The target was Para-Rep C1, the CRESS-DNA virus Rep endonuclease domain from Faba bean necrotic yellows C1 alphasatellite.

Target sequence: MACSNWVFTRNFQGALPLLSFDERVQYAVWQHERGTHDHIQGVIQLKKKARFSTVKEIIGGNPHVEKMKGTIEEASAYVQKEETRVAGPWSYGDL

Starting minibinder: SVSARARRMLRELIAEARRTGRDLADVFNDRAAELMRAFEETGDPRLERLFRRLSRRFHYEVNGGPSYATADDEDDDQ

Structure prediction before any mutation:
């Protein structure tokens, strides 16, 4: 199912992964969170609709991706929540 | 049901991770990608629903909560 707005989680151990994006991405925001385990929680908006596998490739690191259900504003606020933030947020591009 | 299948799948993935020493997140993501590829090839909406149910259970198991705040992403099965 092709979609332009996605939410992603990238679990990791060790050093914080550094994310970088290119011209396919309109906007992204993410931060380092720690619930039970360390992970990056983020949202990404593509300039053109993409399928699941393409979104995973754009983000890298074998992330979990899901189509965004709410508005980009709601999802962006969720991924920037301070309650679980270890580091960040970081951003790319503009809405 | 799709929810019962998702519960069994997560238990199997946890067991696989323990047996093999692999990170549960990687085991889960490999399986989730298989589900989404199958959904993309067949269009079967039950595969997407299974993906979503499995993903929700994974996030609660590993991260203590959902991957994003969709206030109305309540359980569909009830």
């Amino acid at each position: 199912m092709a979609c332009s707005n996605w939410v992603f989680t990238r679990n990791f151990q060790g050093a914080l992964p550094l994310l970088s994006f290119d011209e396919r991405v309109q906007y992204a925001v993410w931060q380092h969170e720690r619930g039970t385990h360390d992970h990056i929680q983020g949202v990404i908006q593509l300039k053109k609709k993409a399928r699941f596998s393409t979104v995973k490739e754009i983000i890298g690191g074998n992330p979990h991706v899901e189509k965004m259900k709410g508005t980009i504003e709601e999802a962006s606020a969720y991924v920037q929540k301070e309650e679980t933030r270890v580091a960040g947020p970081w951003s790319y591009g503009d809405l | 049901s799709v929810s019962a299948r998702a519960r069994r799948m997560l238990r199997e993935l946890i067991a696989e991770a323990r047996r093999t020493g692999r990170d549960l997140a990687d085991v889960f993501n490999d399986r989730a990608a298989e589900l989404m590829r199958a959904f993309e090839e067949t269009g079967d909406p039950r595969l997407e629903r299974l993906f979503r149910r499995l993903s929700r259970r994974f996030h609660y198991e590993v991260n203590g909560g959902p991957s994003y705040a969709t206030a109305d992403d309540e359980d569909d099965d009830q």

The structures and binding effects here are model predictions, so experiments might tell a different story.

Round 1 made L13A+D23P in the binder, a predicted gain that became the best design so far. Position 13, in helix 1, had no lasting target contact in either form, and loop position 23 only grazed target Q13 before and after. Nearby, binder D30 replaced D26 in hydrogen bonding to target N62. Proline may have stiffened the loop, but neither mutation's own contacts explained the gain.

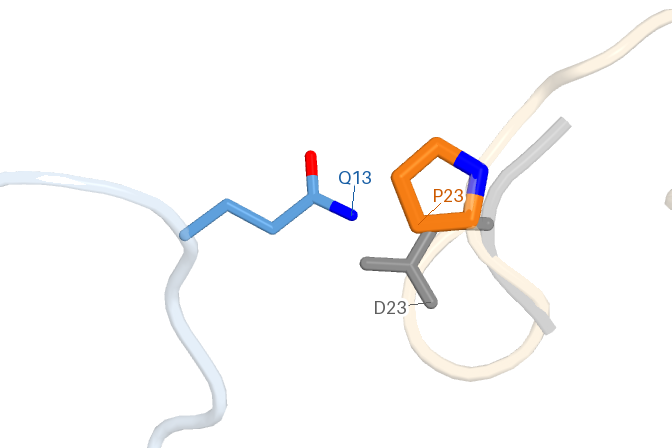
D23P beside target Q13, with the old side chain in gray, the new one in orange and the target in blue. Here and below, any dashes link polar atoms that lie close in one sampled model; the description keeps to bonds found in a majority of the models.

In round 2, I14R+N63L was expected to hurt and was dropped. Binder N63, in helix 3, had hydrogen bonded to target N11 and H39, whereas leucine only rested against H39. A greasy side chain may have suited that polar patch poorly, though I14R, which made no steady target contact, could also have disturbed helix 1.

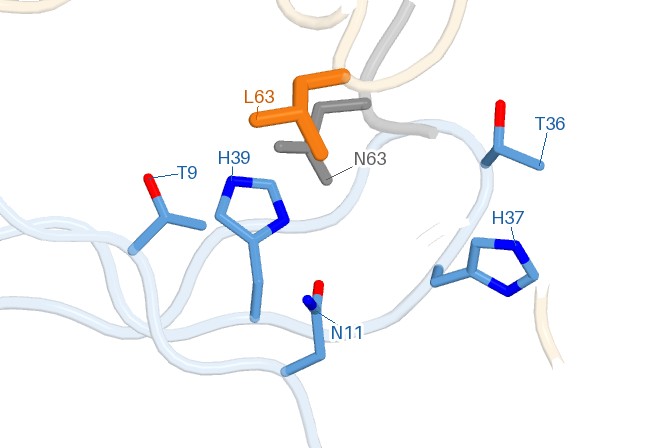
N63L among target T9, N11, T36, H37 and H39.

Round 3 shortened two acidic side chains with E40D+E48D, which was predicted to be harmless but no improvement, and was not kept. In helix 2, binder E40 had leaned on target R51 and hydrogen bonded to the backbone of target F52. Aspartate instead made a salt bridge with R51 and bonded to the backbone of target M1. In helix 3, position 48 lost its salt bridge to target K67.

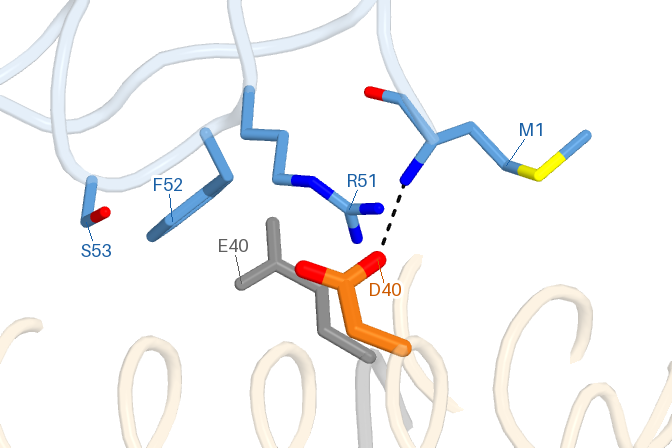
E40D with target M1, R51, F52 and S53.

G64L+Y68L, in round 4, was a predicted loss and was discarded. In the binder's tail, Y68 had lain against target K69, E74, A75 and Y78, hydrogen bonding to E74 and the K69 backbone. Leucine, with neither ring nor hydroxyl, gave all that up. Binder L64 gained backbone hydrogen bonds to target T36, which glycine had only brushed, and the binder shifted on the target. Losing the aromatic anchor was the likelier cost.

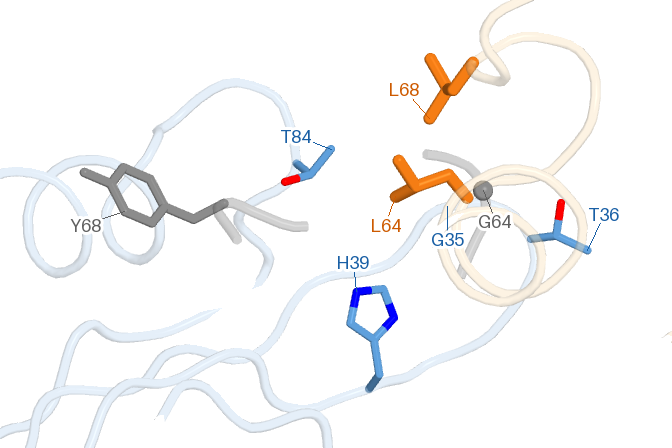
G64L and Y68L near target G35, T36, H39 and T84, with the old binder overlaid on the new pose.

Round 5 tried P23H, which was expected to make little difference, so proline stayed. Histidine reached from the loop to target N11, Q13 and H37, far more than proline had touched. Meanwhile, binder N63 lost its hydrogen bond to target N11 and binder E48 its salt bridge, perhaps offsetting the new packing.

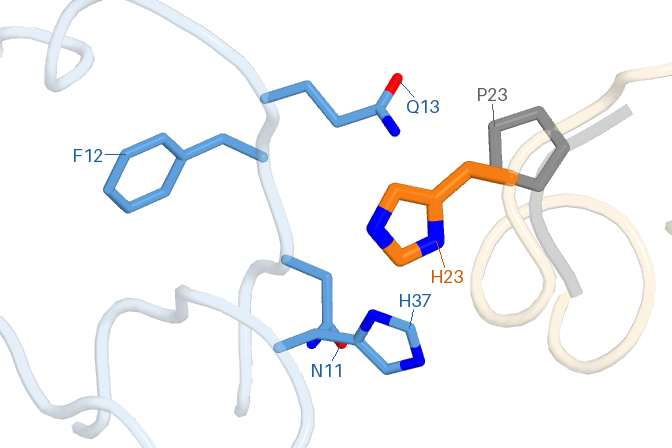
P23H with target N11, F12, Q13 and H37.

In round 6, E74P was predicted to be neutral and was left out. Neither glutamate nor proline at this position in the binder's tail held a steady contact with the target.

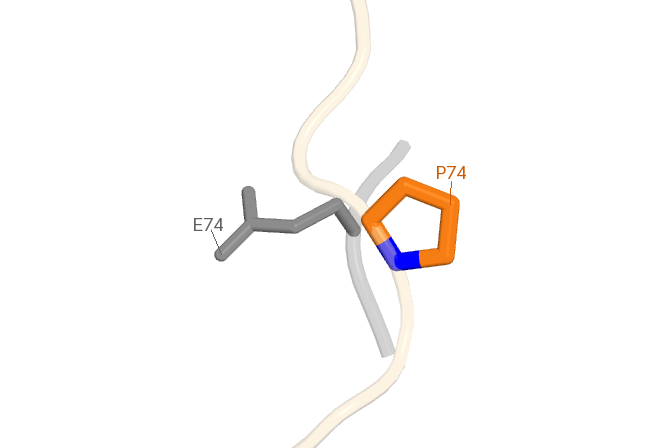
E74P, with no target residue close enough to draw.

Round 7 brought E40Y+N63Q, a large predicted loss, and was rejected. The original residues had held target R51 and F52 from position 40, and target N11 and H39 from position 63. The mutant could not be placed reliably on the target. A bulky ring replacing the acid, or a longer amide at 63, may have spoiled the fit.

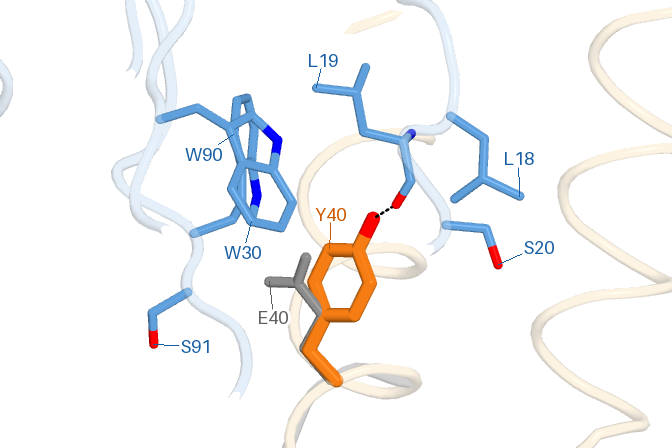
E40Y near target L18, L19, S20, W30, W90 and S91, with the old binder overlaid on the new pose.

E48Y, in round 8, was expected neither to help nor to hurt, and was not adopted. It traded the salt bridge with target K67 for packing against target M1. As in round 3, that charge pair looked dispensable.

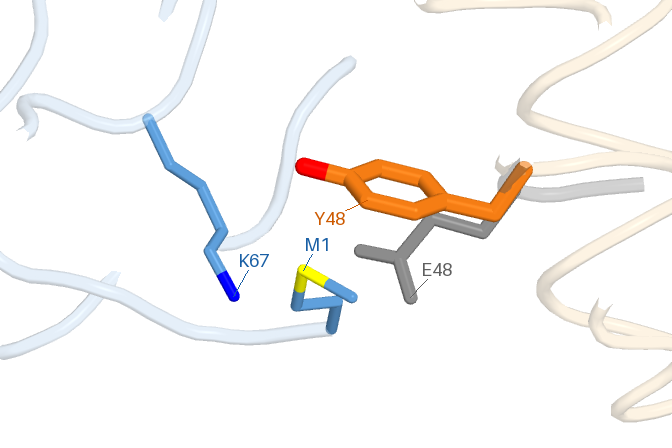
E48Y with target M1 and K67.

With N63A+G65Q, the round 9 design was expected to be a stronger binder and became the best design so far. Alanine gave up the hydrogen bonds to target N11 and H39, so these were apparently not essential. Loop residue Q65 only skimmed target Y78 and T84, where glycine had made no steady contact. Farther away, binder A33 and R37 settled against target F52, and binder E40 formed a salt bridge with target R51. A smaller residue at 63 may have let helix 2 seat better, though neither mutation was tested alone.

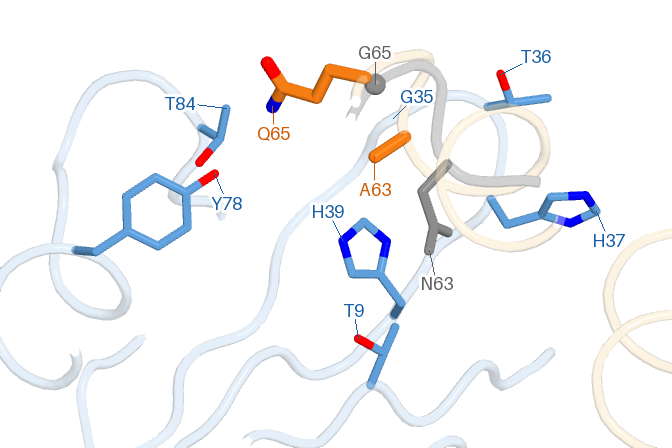
N63A and G65Q among target T9, G35, T36, H37, H39, Y78 and T84.

Round 10 tested D26T+M36Y, which was predicted to be very harmful and was set aside. In helix 2, D26 had scarcely reached target N11, while M36 had packed against target F52. No trustworthy arrangement emerged for the mutant. A rigid tyrosine may have failed to fit where flexible methionine had, but D26T could have contributed.

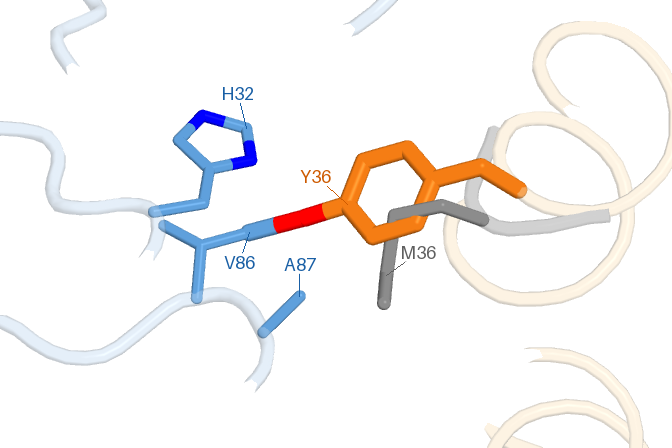
M36Y near target H32, V86 and A87, with the old binder overlaid on the new pose.

In round 11, Y60I was expected to help and was carried forward. Neither side chain at this helix 3 position made a lasting target contact, so the effect was presumably indirect. Binder E48 regained its salt bridge to target K67, and the tail's contacts changed: binder A69 moved from target E66 to K69, while binder Y68 and D73 lost polar links to target E74 and K69, respectively. These exchanges did not clearly explain the gain.

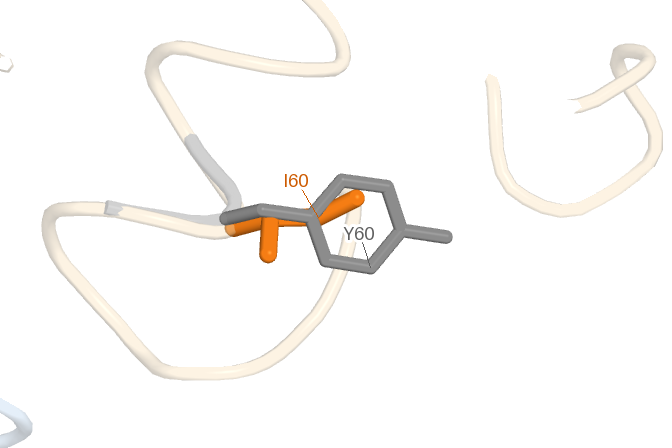
Y60I, with no target residue near enough to show.

E34A+E74P left predicted binding about the same in round 12 and was not retained. Both binder positions, one in helix 2 and one in the tail, lacked steady target contacts before and after.

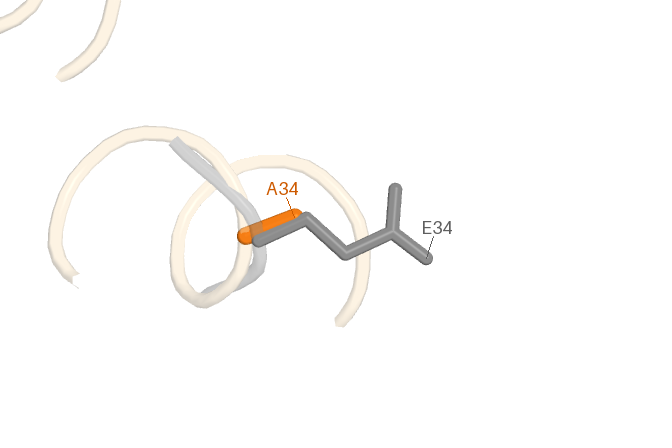
E34A, with no target residue within drawing range.

Round 13 introduced F51Q+F58H, which was expected to give a much weaker binder and was dropped. These helix 3 phenylalanines had both packed against target H64, with F51 also meeting target E66 and F58 target T9. Histidine kept the partners of F58, but glutamine hardly reached the target, and binder D30 and H59 lost their hydrogen bonds to target N62 and E66. The surface around H64 seemed to prefer hydrophobic cover to polar replacements.

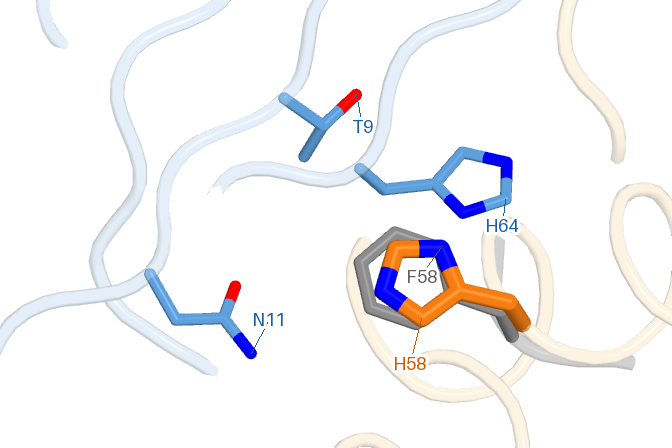
F58H with target T9, N11 and H64.

In round 14, E40W+F58H was expected to hurt badly and was rejected. Binder E40 had engaged target M1, R51 and F52, and binder F58 had covered target T9 and H64, but the mutant found no dependable position. Tryptophan is bulky and cannot form glutamate's salt bridge. Still, F58H was also present in round 13, so either mutation could have been responsible.

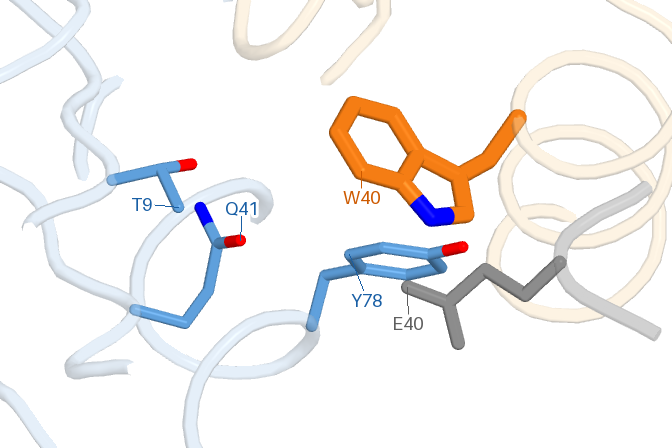
E40W near target T9, Q41 and Y78, with the old binder overlaid on the new pose.

N29H+Y68D, in round 15, was a heavy predicted loss and went no further. In helix 2, binder N29 had hydrogen bonded to target H64 and the backbone of target N62, while binder Y68 had held target K69 and Y78. The mutant's placement was too uncertain to read contacts from. Histidine may have missed asparagine's bonding geometry, and a small, charged aspartate was probably a poor substitute for an aromatic ring.

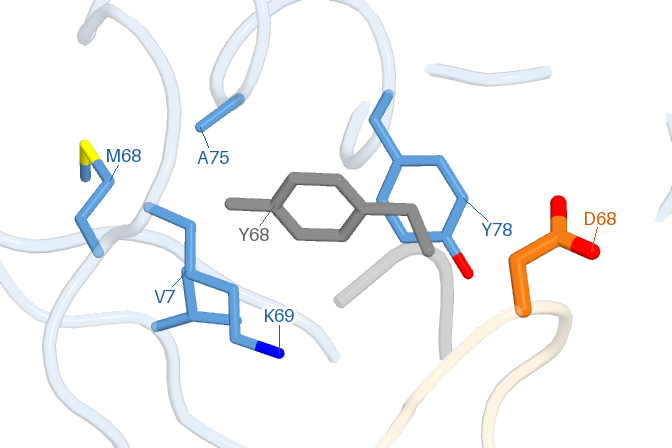
Y68D with target V7, M68, K69, A75 and Y78.

Round 16 tried R37I+Y68W, which was predicted to be harmless without helping, so the best design so far stood. Isoleucine lay against target F52 as arginine had. Tryptophan lacked tyrosine's hydrogen bond to the target K69 backbone but covered target V7, K69, A75 and Y78, suggesting that another aromatic ring could serve here.

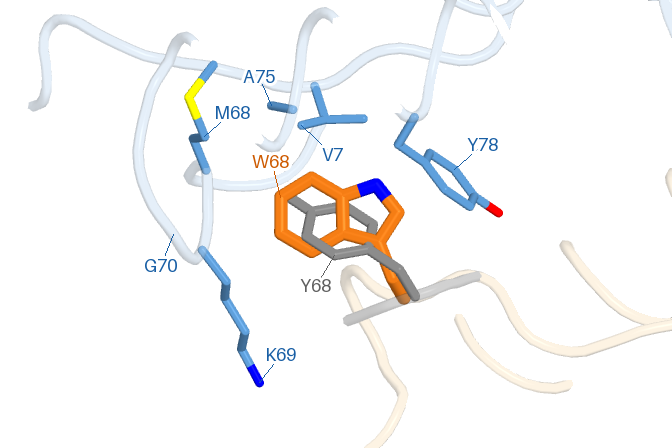
Y68W with target V7, M68, K69, G70, A75 and Y78.

The best design overall came from round 11 and carried L13A+D23P+Y60I+N63A+G65Q. It was expected to be a much stronger binder than the start, and its interface was predicted with confidence.

Final sequence: SVSARARRMLREAIAEARRTGRPLADVFNDRAAELMRAFEETGDPRLERLFRRLSRRFHIEVAGQPSYATADDEDDDQ

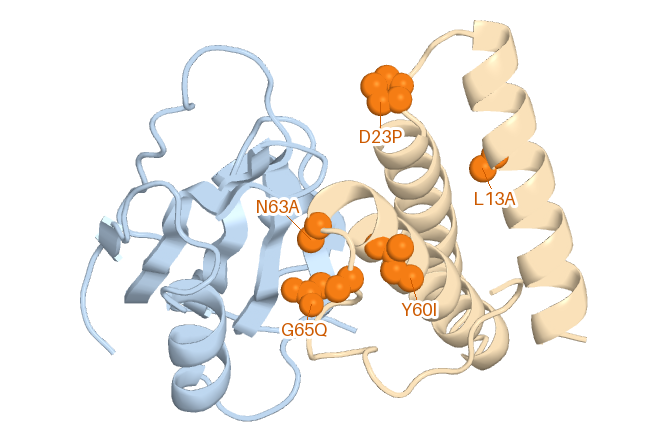
The final complex, with the target in pale blue, the binder in pale orange and side chains that differ from the start as orange spheres.

For this target, the predictions favored covering target F52 with binder A33, M36 and R37, with an acid at binder position 40 beside target R51. Around target N62, H64 and E66, they favored phenylalanines at binder positions 51 and 58, supported by hydrogen bonds from binder N29, D30, S55 and H59. Target K69 and Y78 were best met by tyrosine or tryptophan at binder position 68. The gains came at the edge of the interface or away from it, with binder A13, P23, I60, A63 and Q65, and only Y60I was shown to be a predicted gain on its own.

The binder changes to avoid were large rings at 36 or 40, polar residues at 51 and 58, histidine at 29, leucine or glutamine at 63, and loss of the ring at 68. Each was tested only alongside another mutation, so its individual cost remained an inference.